Mutational analysis of an antibody Fv designed against MJ0944

The target was the uncharacterized protein MJ0944 from Methanocaldococcus jannaschii.

Target sequence: MLIGILSKKYVKEILELLNEKGELHFSQIHKEIPTHMSSLNRTLNELVKLGLISKRKEDNKQALPKTYYKLTPLGKKALLLYEVEKIIENSKNNQNIIIQIINGKNHNIINAKIVNIHNK

Starting Fv, with VH and VL each numbered sequentially: VH: QVQLVQSGAEVKKPGASVKVSCKASGYTLDDDGLNWVRQATGQGLEWMGWIIPSVGDTGYAQKFQGRVTMTRNTSISTAYMELSSLRSEDTAVYYCARLLVVDDDEVRDYWGQGTTVTVSS VL: QSVLTQPPSVSAAPGQKVTISCSGSSSLLGGDDLSWYQQLPGTAPKLLIYDISKRASGIPDRFSGSKSGTSATLGITGLQTGDEADYYCGTGDDSLPNEYVFGGGTKLTVL

Backbone model:
């Protein structure tokens, strides 16, 4: 279940890091994520398996192969769930909220009736 | 098949250094970190540090900071752990290990056979 | 230095169940990355359980793990004489990023 994986420790930070920086190799991610390297490796592989990030292994005979990770289109869409959560949390006063998602962009409307949620 | 093959037993005097090697076969040293763990006779496991072979980055346990150096030689798929200023308390079996490796959706570990280091005067 | 505490020994008869505890600070046990290792006499350790309760490749389901608060537990049911070994918990330390800590070990005797 997507919400389950997105709530795991460091997953938000990993996805946001890759969204901000683009493609990074393992050691670059590890410097930013304060967890043991084997825990990070397992989390990255789980995210790859779920299609939220992708990996490629660099074959460079001049250096040891590095594994690079980047956010997939699905992973970028999954980040929208963190934004929706923040919008809901910030609207505590039981006001109507309209959330529109139009072709890969989020639009937030506060203090309006809930009218439509539509996909394109 | 993945194997980690370590160098042979060593006998050292107090104050000397030891350098243990760990040769990987069945895979190429890469981003998967390589850990060093020691075990004195009749005692528990003690984590010493790790190296990420692709870039050479290391992290050492606080206890060993300043005495341990972990390196690798990329051309021969070999990692090294060097411990300096040896004391009798450093007498132990030293292991290299790939901990918690994800391989084809399975999680497992790989350990070297261990290298006995004896420090005696 | 953060410490994972295990009982020094446990014993039970073949076919019985045994549990081994692992306790420590919240910096060690507040996360979900604790593992269990088996070390048979004269051999290198072997991973049994990772991420609290997940079995490593090839580990039978009579090995189980759980956590409550600052205490983790390895459970072994249907004890066999071949289970006689030392057992270690291990995890990353959130208070000392990138460090890994093993518990002191528990000797299991199957009588």
């Amino acid at each position: 279940m997507l919400i389950g994986i997105l709530s795991k420790k460091y997953v938000k930070e990993i996805l946001e890091l890759l969204n901000e920086k683009g493609e990074l190799h393992f050691s670059q991610i590890h410097k930013e994520i304060p967890t043991h390297m084997s825990s990070l490796n397992r989390t990255l592989n789980e995210l790859v398996k779920l299609g939220l990030i992708s990996k490629r292994k660099e074959d460079n005979k001049q250096a040891l192969p590095k594994t690079y990770y980047k956010l997939t289109p699905l992973g970028k869409k999954a980040l929208l769930l963190y934004e929706v959560e923040k919008i809901i949390e910030n609207s505590k006063n039981n006001q109507n909220i309209i959330i529109q998602i139009i072709n890969g962009k989020n639009h937030n409307i506060i203090n309006a009736k809930i009218v439509n949620i539509h996909n394109k | 098949q993945v194997q980690l093959v370590q160098s042979g037993a060593e006998v050292k005097k107090p104050g000397a250094s030891v350098k243990v090697s760990c040769k990987a076969s069945g895979y190429t040293l890469d981003d998967d970190g390589l850990n060093w763990v020691r075990q004195a006779t009749g005692q528990g496991l003690e984590w010493m540090g790790w190296i990420i072979p692709s870039v050479g980055d290391t992290g050492y346990a606080q206890k060993f900071q300043g005495r341990v150096t972990m390196t690798r030689n990329t051309s021969i798929s070999t990692a090294y752990m060097e411990l300096s200023s040896l004391r009798s308390e450093d007498t132990a079996v030293y292991y290299c290990a790939r901990l918690l490796v994800v391989d084809d959706d399975e999680v497992r570990d790989y350990w070297g056979q261990g290298t006995t280091v004896t420090v005696s005067s | 230095q953060s410490v994972l505490t295990q009982p020094p020994s446990v014993s039970a008869a073949p076919g019985q169940k045994v549990t081994i505890s692992c306790s420590g600070s919240s910096s060690l046990l507040g996360g979900d990355d604790l593992s269990w290792y088996q070390q048979l006499p004269g051999t290198a350790p072997k991973l049994l359980i990772y991420d609290i309760s997940k079995r490593a490749s090839g580990i039978p389901d009579r090995f189980s793990g759980s956590k409550s608060g600052t205490s983790a537990t390895l459970g072994i049911t249907g004890l066999q004489t071949g289970d006689e070994a030392d057992y270690y918990c291990g995890t990353g330390d959130d208070s000392l990023p990138n460090e890994y800590v093993f518990g002191g070990g528990t000797k299991l005797t199957v009588l």

All structures and binding outcomes described here came from computation, and none was measured experimentally.

The first candidate carried VL E99->G in CDR-L3, and in simulations of the complex it was predicted to bind about as favorably as the starting design. The glutamate had only grazed target H36, and the glycine made no stable contact, although the Fv adopted a different pose. Removing the acidic side chain brought no evident advantage in this background, and the starting sequence remained the working design.

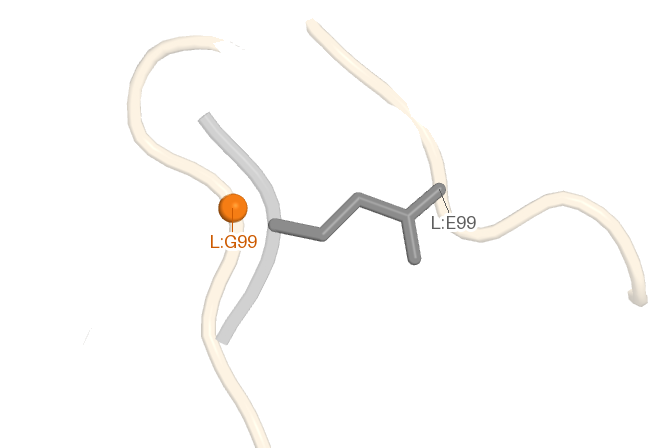
VL E99->G, with the old binder laid onto the new pose, the old side chain in gray and the new residue in orange; target residues, blue in close-ups, are too distant to be drawn here. Only one of the repeated predictions is pictured each time, with dashes for its possible hydrogen bonds; some don't hold up in repeat predictions, and the text doesn't count them.

The second candidate combined VH T28->I in CDR-H1 with VH L100->G, E106->G and V107->I in CDR-H3, and it was predicted to bind the target better. VH L100 had rested against the helical target residues S38 and R42, whereas the glycine hydrogen-bonded to R42 through its backbone. VH I107 packed against the same arginine, which the shorter valine had scarcely reached. VH positions 28 and 106 made no stable contact before or after. Elsewhere, VH D32 gained packing against target N41, and VL D33 lost its hydrogen bond to target S39. Removing the leucine may have let the loop settle closer to the helix, but no single mutation could be credited. All four entered the working design.

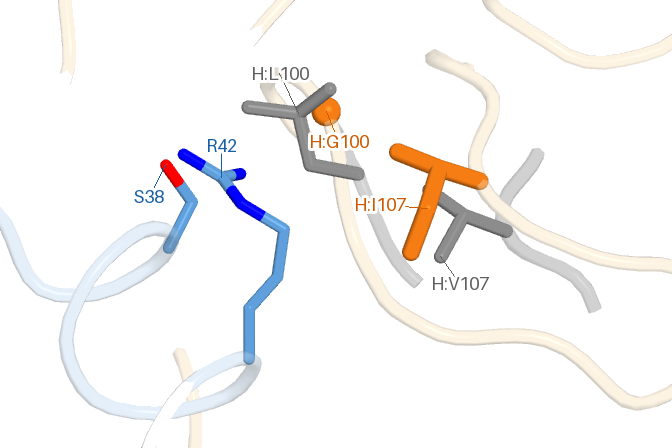
VH L100->G and V107->I, with target S38 and R42.

VL E99->G was then tried in the new background, and relative to the working design it was predicted to favor complex formation. The glutamate had no stable target contact here, and the glycine only brushed target H36. The larger changes lay in VH, where N35 gained a hydrogen bond to target H36, V101 packed against target N41, and the V102 backbone hydrogen-bonded to that asparagine. The bond from VH D57 to target S27 was lost. The benefit was therefore probably indirect and, since the same mutation had been neutral earlier, appeared to depend on the altered VH. It was carried forward.

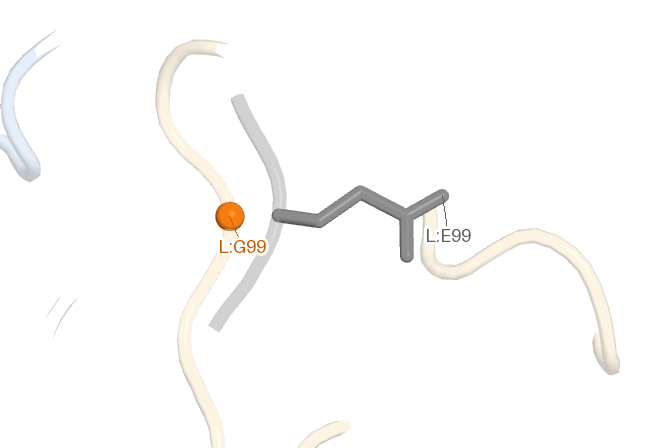
VL E99->G, with no target residue near enough to be drawn.

The next candidate, VH D32->L in CDR-H1, was computed to bind about as favorably as the working design. Leucine preserved the aspartate's packing against target N41 and also reached target M37, a suitable partner for a hydrophobic side chain. VH D31 gained a hydrogen bond to the backbone of target F26, but the salt bridge from VH D30 to target K57 and the bond from VH G100 to target R42 disappeared. Gains and losses may have offset each other, and the mutation was not retained.

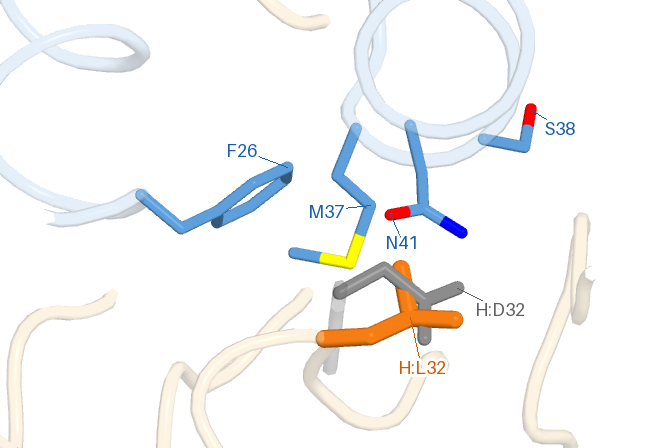
VH D32->L, with target F26, M37, S38 and N41.

A candidate combining VH I28->T in CDR-H1, VH D104->P and G106->N in CDR-H3, and VL L29->M in CDR-L1 was predicted to bind the target far worse. Of the replaced residues, only VH I28 had a stable contact, having by now settled against target L64. The variant could not be placed reliably on the target, so there were no new contacts to interpret. Introducing proline and removing glycine both restrict a backbone and might have distorted CDR-H3, but this candidate did not separate the four mutations. The working design was unchanged.

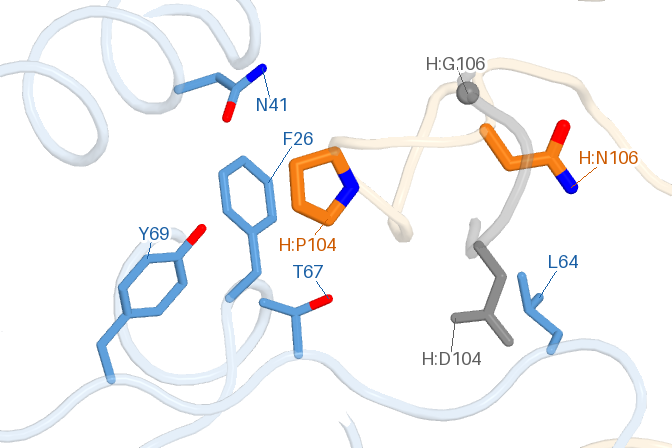
VH D104->P and G106->N, with the old binder laid onto the new pose and target F26, N41, L64, T67 and Y69 drawn.

On its own, VH I28->T seemed in the predictions to leave complex formation essentially unaffected. Threonine gave up the isoleucine's contact with target L64, while VH Y27 and D31 gained packing against A63 and K66 of the same target loop. These neighbors may have compensated. The mutation was thus insufficient by itself to explain the preceding result, and isoleucine was kept.

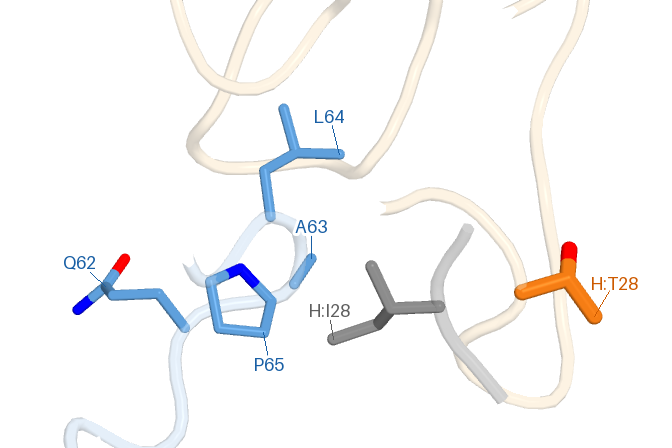
VH I28->T, with target Q62, A63, L64 and P65.

In simulations of the complex, the VH W50->Q candidate, altered in CDR-H2, was predicted to bind far less favorably than the working design. The tryptophan had packed against target H30 and M37, and with glutamine no dependable binding pose emerged. An indole offers a broad, rigid surface to both a histidine ring and a methionine side chain, which a smaller, flexible amide probably could not replace. Tryptophan was retained.

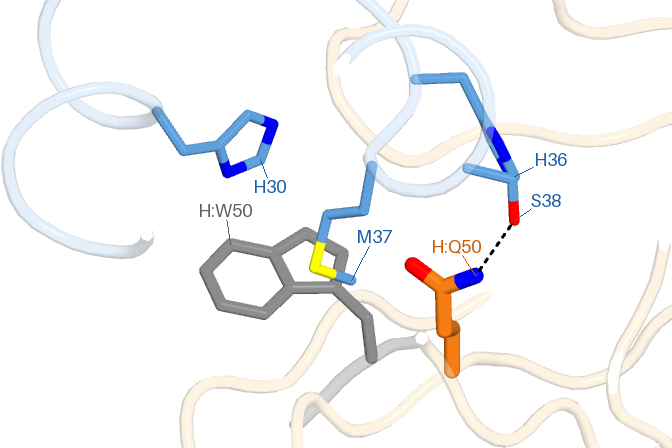
VH W50->Q, with target H30, H36, M37 and S38.

The VH G33->S candidate, altered in CDR-H1, was predicted to bind the target far worse. Glycine had made only glancing contact with target M37, whereas serine packed against it. However, VH W50 lost its packing against target H30, VH N35 lost its hydrogen bond to target H36, and VH I28 moved from target L64 to target K57. Even a small side chain may have crowded this site and displaced its neighbors, a cost that a new salt bridge from VH D30 to target K55 did not recover. Glycine was kept.

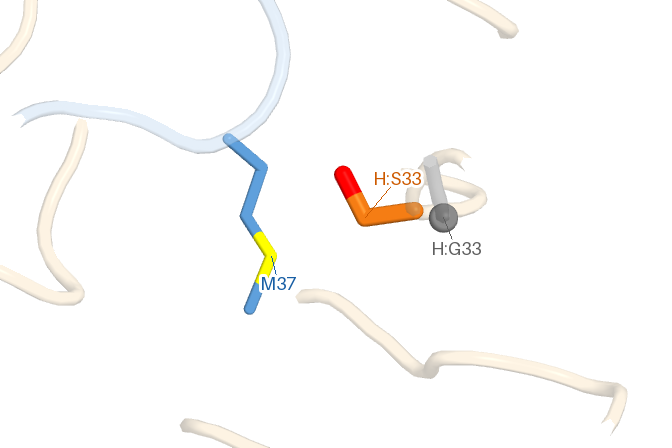
VH G33->S, with target M37.

Relative to the working design, VL N98->P in CDR-L3 was predicted to leave complex formation about the same. The asparagine had hydrogen-bonded to the side chain of target H30 and to the target backbone at H30, I33, P34 and T35. Proline, which cannot donate hydrogen bonds, instead packed against target H30, P34 and T35, and VL D94 also gained contact with P34. Close nonpolar packing apparently substituted for the polar network, but without a net gain the mutation was not adopted.

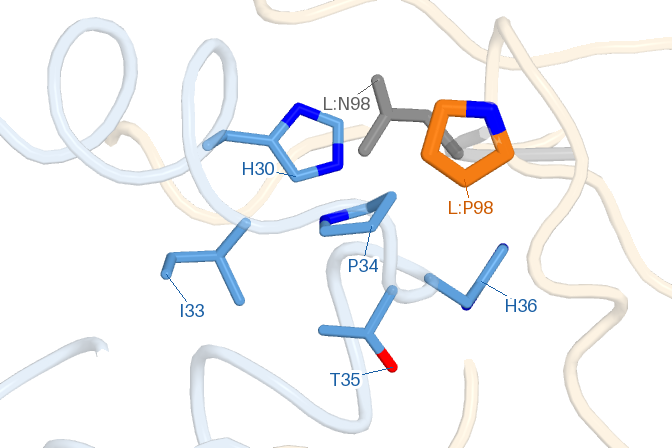
VL N98->P, with target H30, I33, P34, T35 and H36.

The candidate carrying VH V102->N in CDR-H3 bound about as favorably as the working design in the modelled complex. Asparagine kept the backbone hydrogen bond to target N41 and the packing against target N45, but lost the valine's contact with target R42. Elsewhere, VL D51 gained a salt bridge to target K8. The position may have tolerated the exchange because part of its interaction ran through the main chain. Valine stayed in the working design.

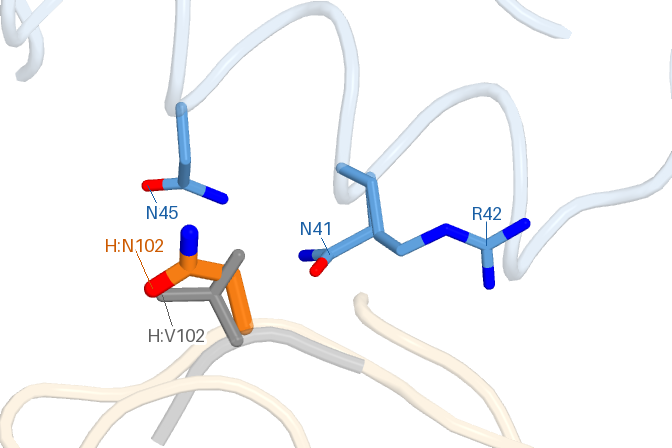
VH V102->N, with target N41, R42 and N45.

With VH I28->F in CDR-H1, the Fv was predicted to bind the target about equally well. Phenylalanine lay against target L64 as isoleucine had, while the backbone hydrogen bond of VH G100 switched from target R42 to target N41. Since threonine, isoleucine and phenylalanine all performed similarly, packing from this position probably contributed little. The mutation was not carried forward.

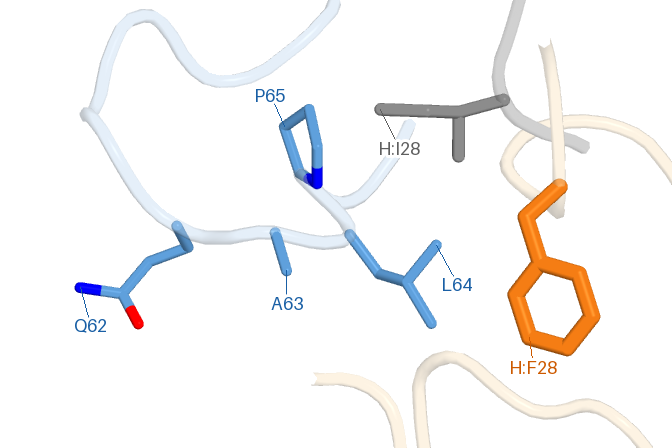
VH I28->F, with target Q62, A63, L64 and P65.

At the adjacent CDR-H1 position, VH L29->W was computed to leave complex formation largely unchanged. Tryptophan packed against target L64, which the leucine had only skimmed, and VH D31 gained a hydrogen bond to target N45. At the same time, VH V102 lost contact with target R42, as did VL P97 with target P34. The added bulk seemed to redistribute contacts without improving the overall fit, and leucine was kept.

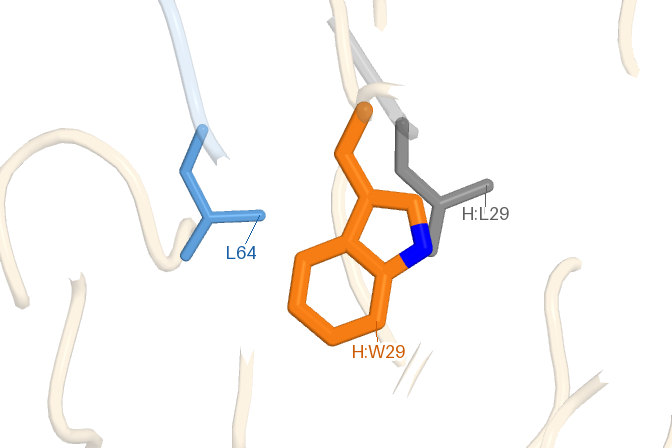
VH L29->W, with target L64.

In simulations, the candidate with VL D94->V in CDR-L3 was predicted to bind less favorably than the working design. Aspartate had formed a salt bridge with target K9 and a hydrogen bond with target Y10, whereas valine made only marginal contact with these residues and target P34. VH V101 also lost its packing against target N41. Valine is similar in size but has neither a charge nor a side-chain acceptor, which suggested that this target loop favored the carboxylate. Aspartate was retained.

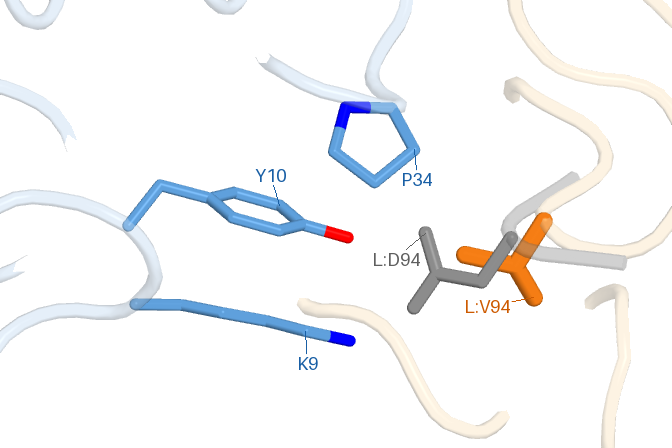
VL D94->V, with target K9, Y10 and P34.

Another candidate combined VH D31->N in CDR-H1, VH V55->T in CDR-H2, VH I107->V in CDR-H3 and VL G99->P in CDR-L3, and it was predicted to bind the target far worse. VH N31 packed against target F26, which the aspartate had touched lightly, while VH T55 lost the valine's contact with target H25. VH V107 still met target R42, and VL P99 still grazed target H36. The pose shifted, however, and both the salt bridge from VH D30 to target K57 and the hydrogen bond from VH N35 to target H36 were lost. The modest local changes did not reveal which mutation was responsible, and none was kept.

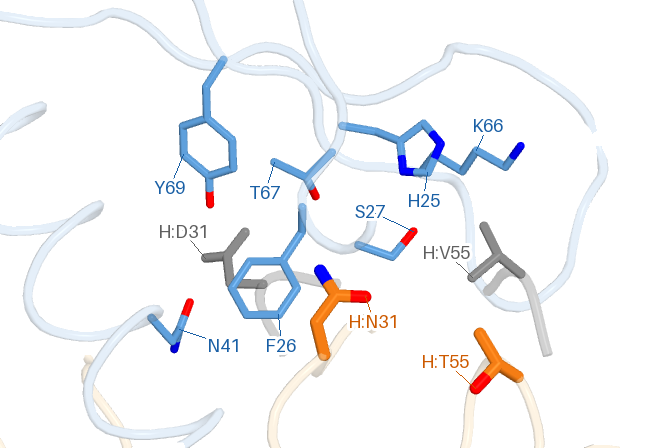
VH D31->N and V55->T, with target H25, F26, S27, N41, K66, T67 and Y69.

Relative to the working design, VL L29->M in CDR-L1 was predicted to favor complex formation slightly. Neither leucine nor methionine made stable contact with the target. VL D94 gained packing against target P34 and VH I28 lost it against target L64, changes that did not clearly explain the small advantage. The mutation was adopted. Because neither it nor VH I28->T was harmful alone, the large loss in the candidate containing both more likely arose from VH D104->P, VH G106->N or an interaction among the mutations.

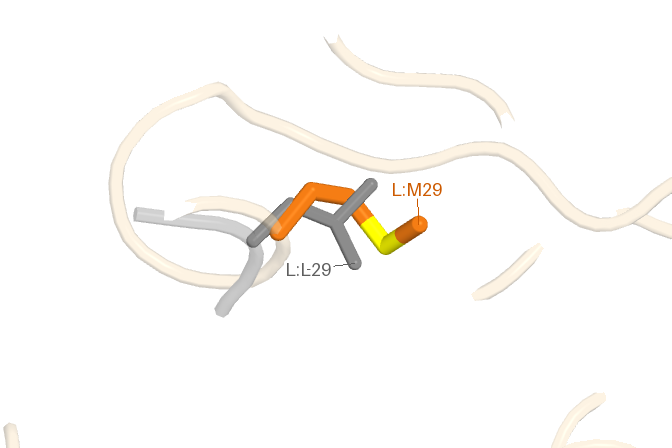
VL L29->M, with no target residue near enough to be drawn.

This candidate was the best overall, with a confidently modelled interface and far better predicted binding than the starting Fv. It carried VH T28->I, L100->G, E106->G and V107->I together with VL L29->M and E99->G.

Final sequence: VH: QVQLVQSGAEVKKPGASVKVSCKASGYILDDDGLNWVRQATGQGLEWMGWIIPSVGDTGYAQKFQGRVTMTRNTSISTAYMELSSLRSEDTAVYYCARLGVVDDDGIRDYWGQGTTVTVSS VL: QSVLTQPPSVSAAPGQKVTISCSGSSSLMGGDDLSWYQQLPGTAPKLLIYDISKRASGIPDRFSGSKSGTSATLGITGLQTGDEADYYCGTGDDSLPNGYVFGGGTKLTVL

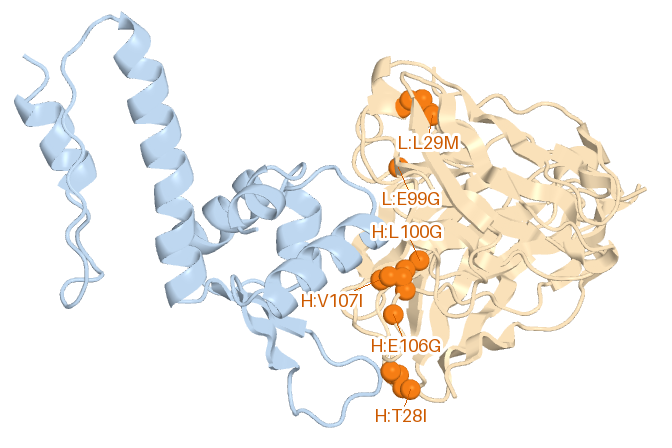
The whole final complex, with the target in pale blue, the Fv in pale orange and side chains that differ from the start as orange spheres.

Taken together, the predictions favored a large aromatic residue at VH 50 against target H30 and M37, glycine at VH 33 beside that methionine, and a carboxylate at VL 94 facing target K9 and Y10. Along the target helix bearing S38, N41 and R42, they favored a CDR-H3 that hydrogen-bonded through its backbone, with VH G100 and I107 engaging R42, although these two residues were supported only as part of a group. In that setting, glycine was preferred to glutamate at VL 99, and methionine slightly to leucine at VL 29. The final model also paired VH D30, VH D57 and VL D51 with target K57, K31 and R42, respectively, and VH N35 with target H36, but these positions were never mutated.

The predictions tolerated the substitutions tried at VH 28, 29, 32 and 102 and at VL 98, and extra bulk near target L64 brought no benefit. They argued against exchanging VH W50 for a smaller polar residue, adding a side chain at VH 33 or making VL 94 nonpolar. Less certainly, they also argued against stiffening the CDR3 loops at VH 104, VH 106 or VL 99, changes that were examined only in combinations.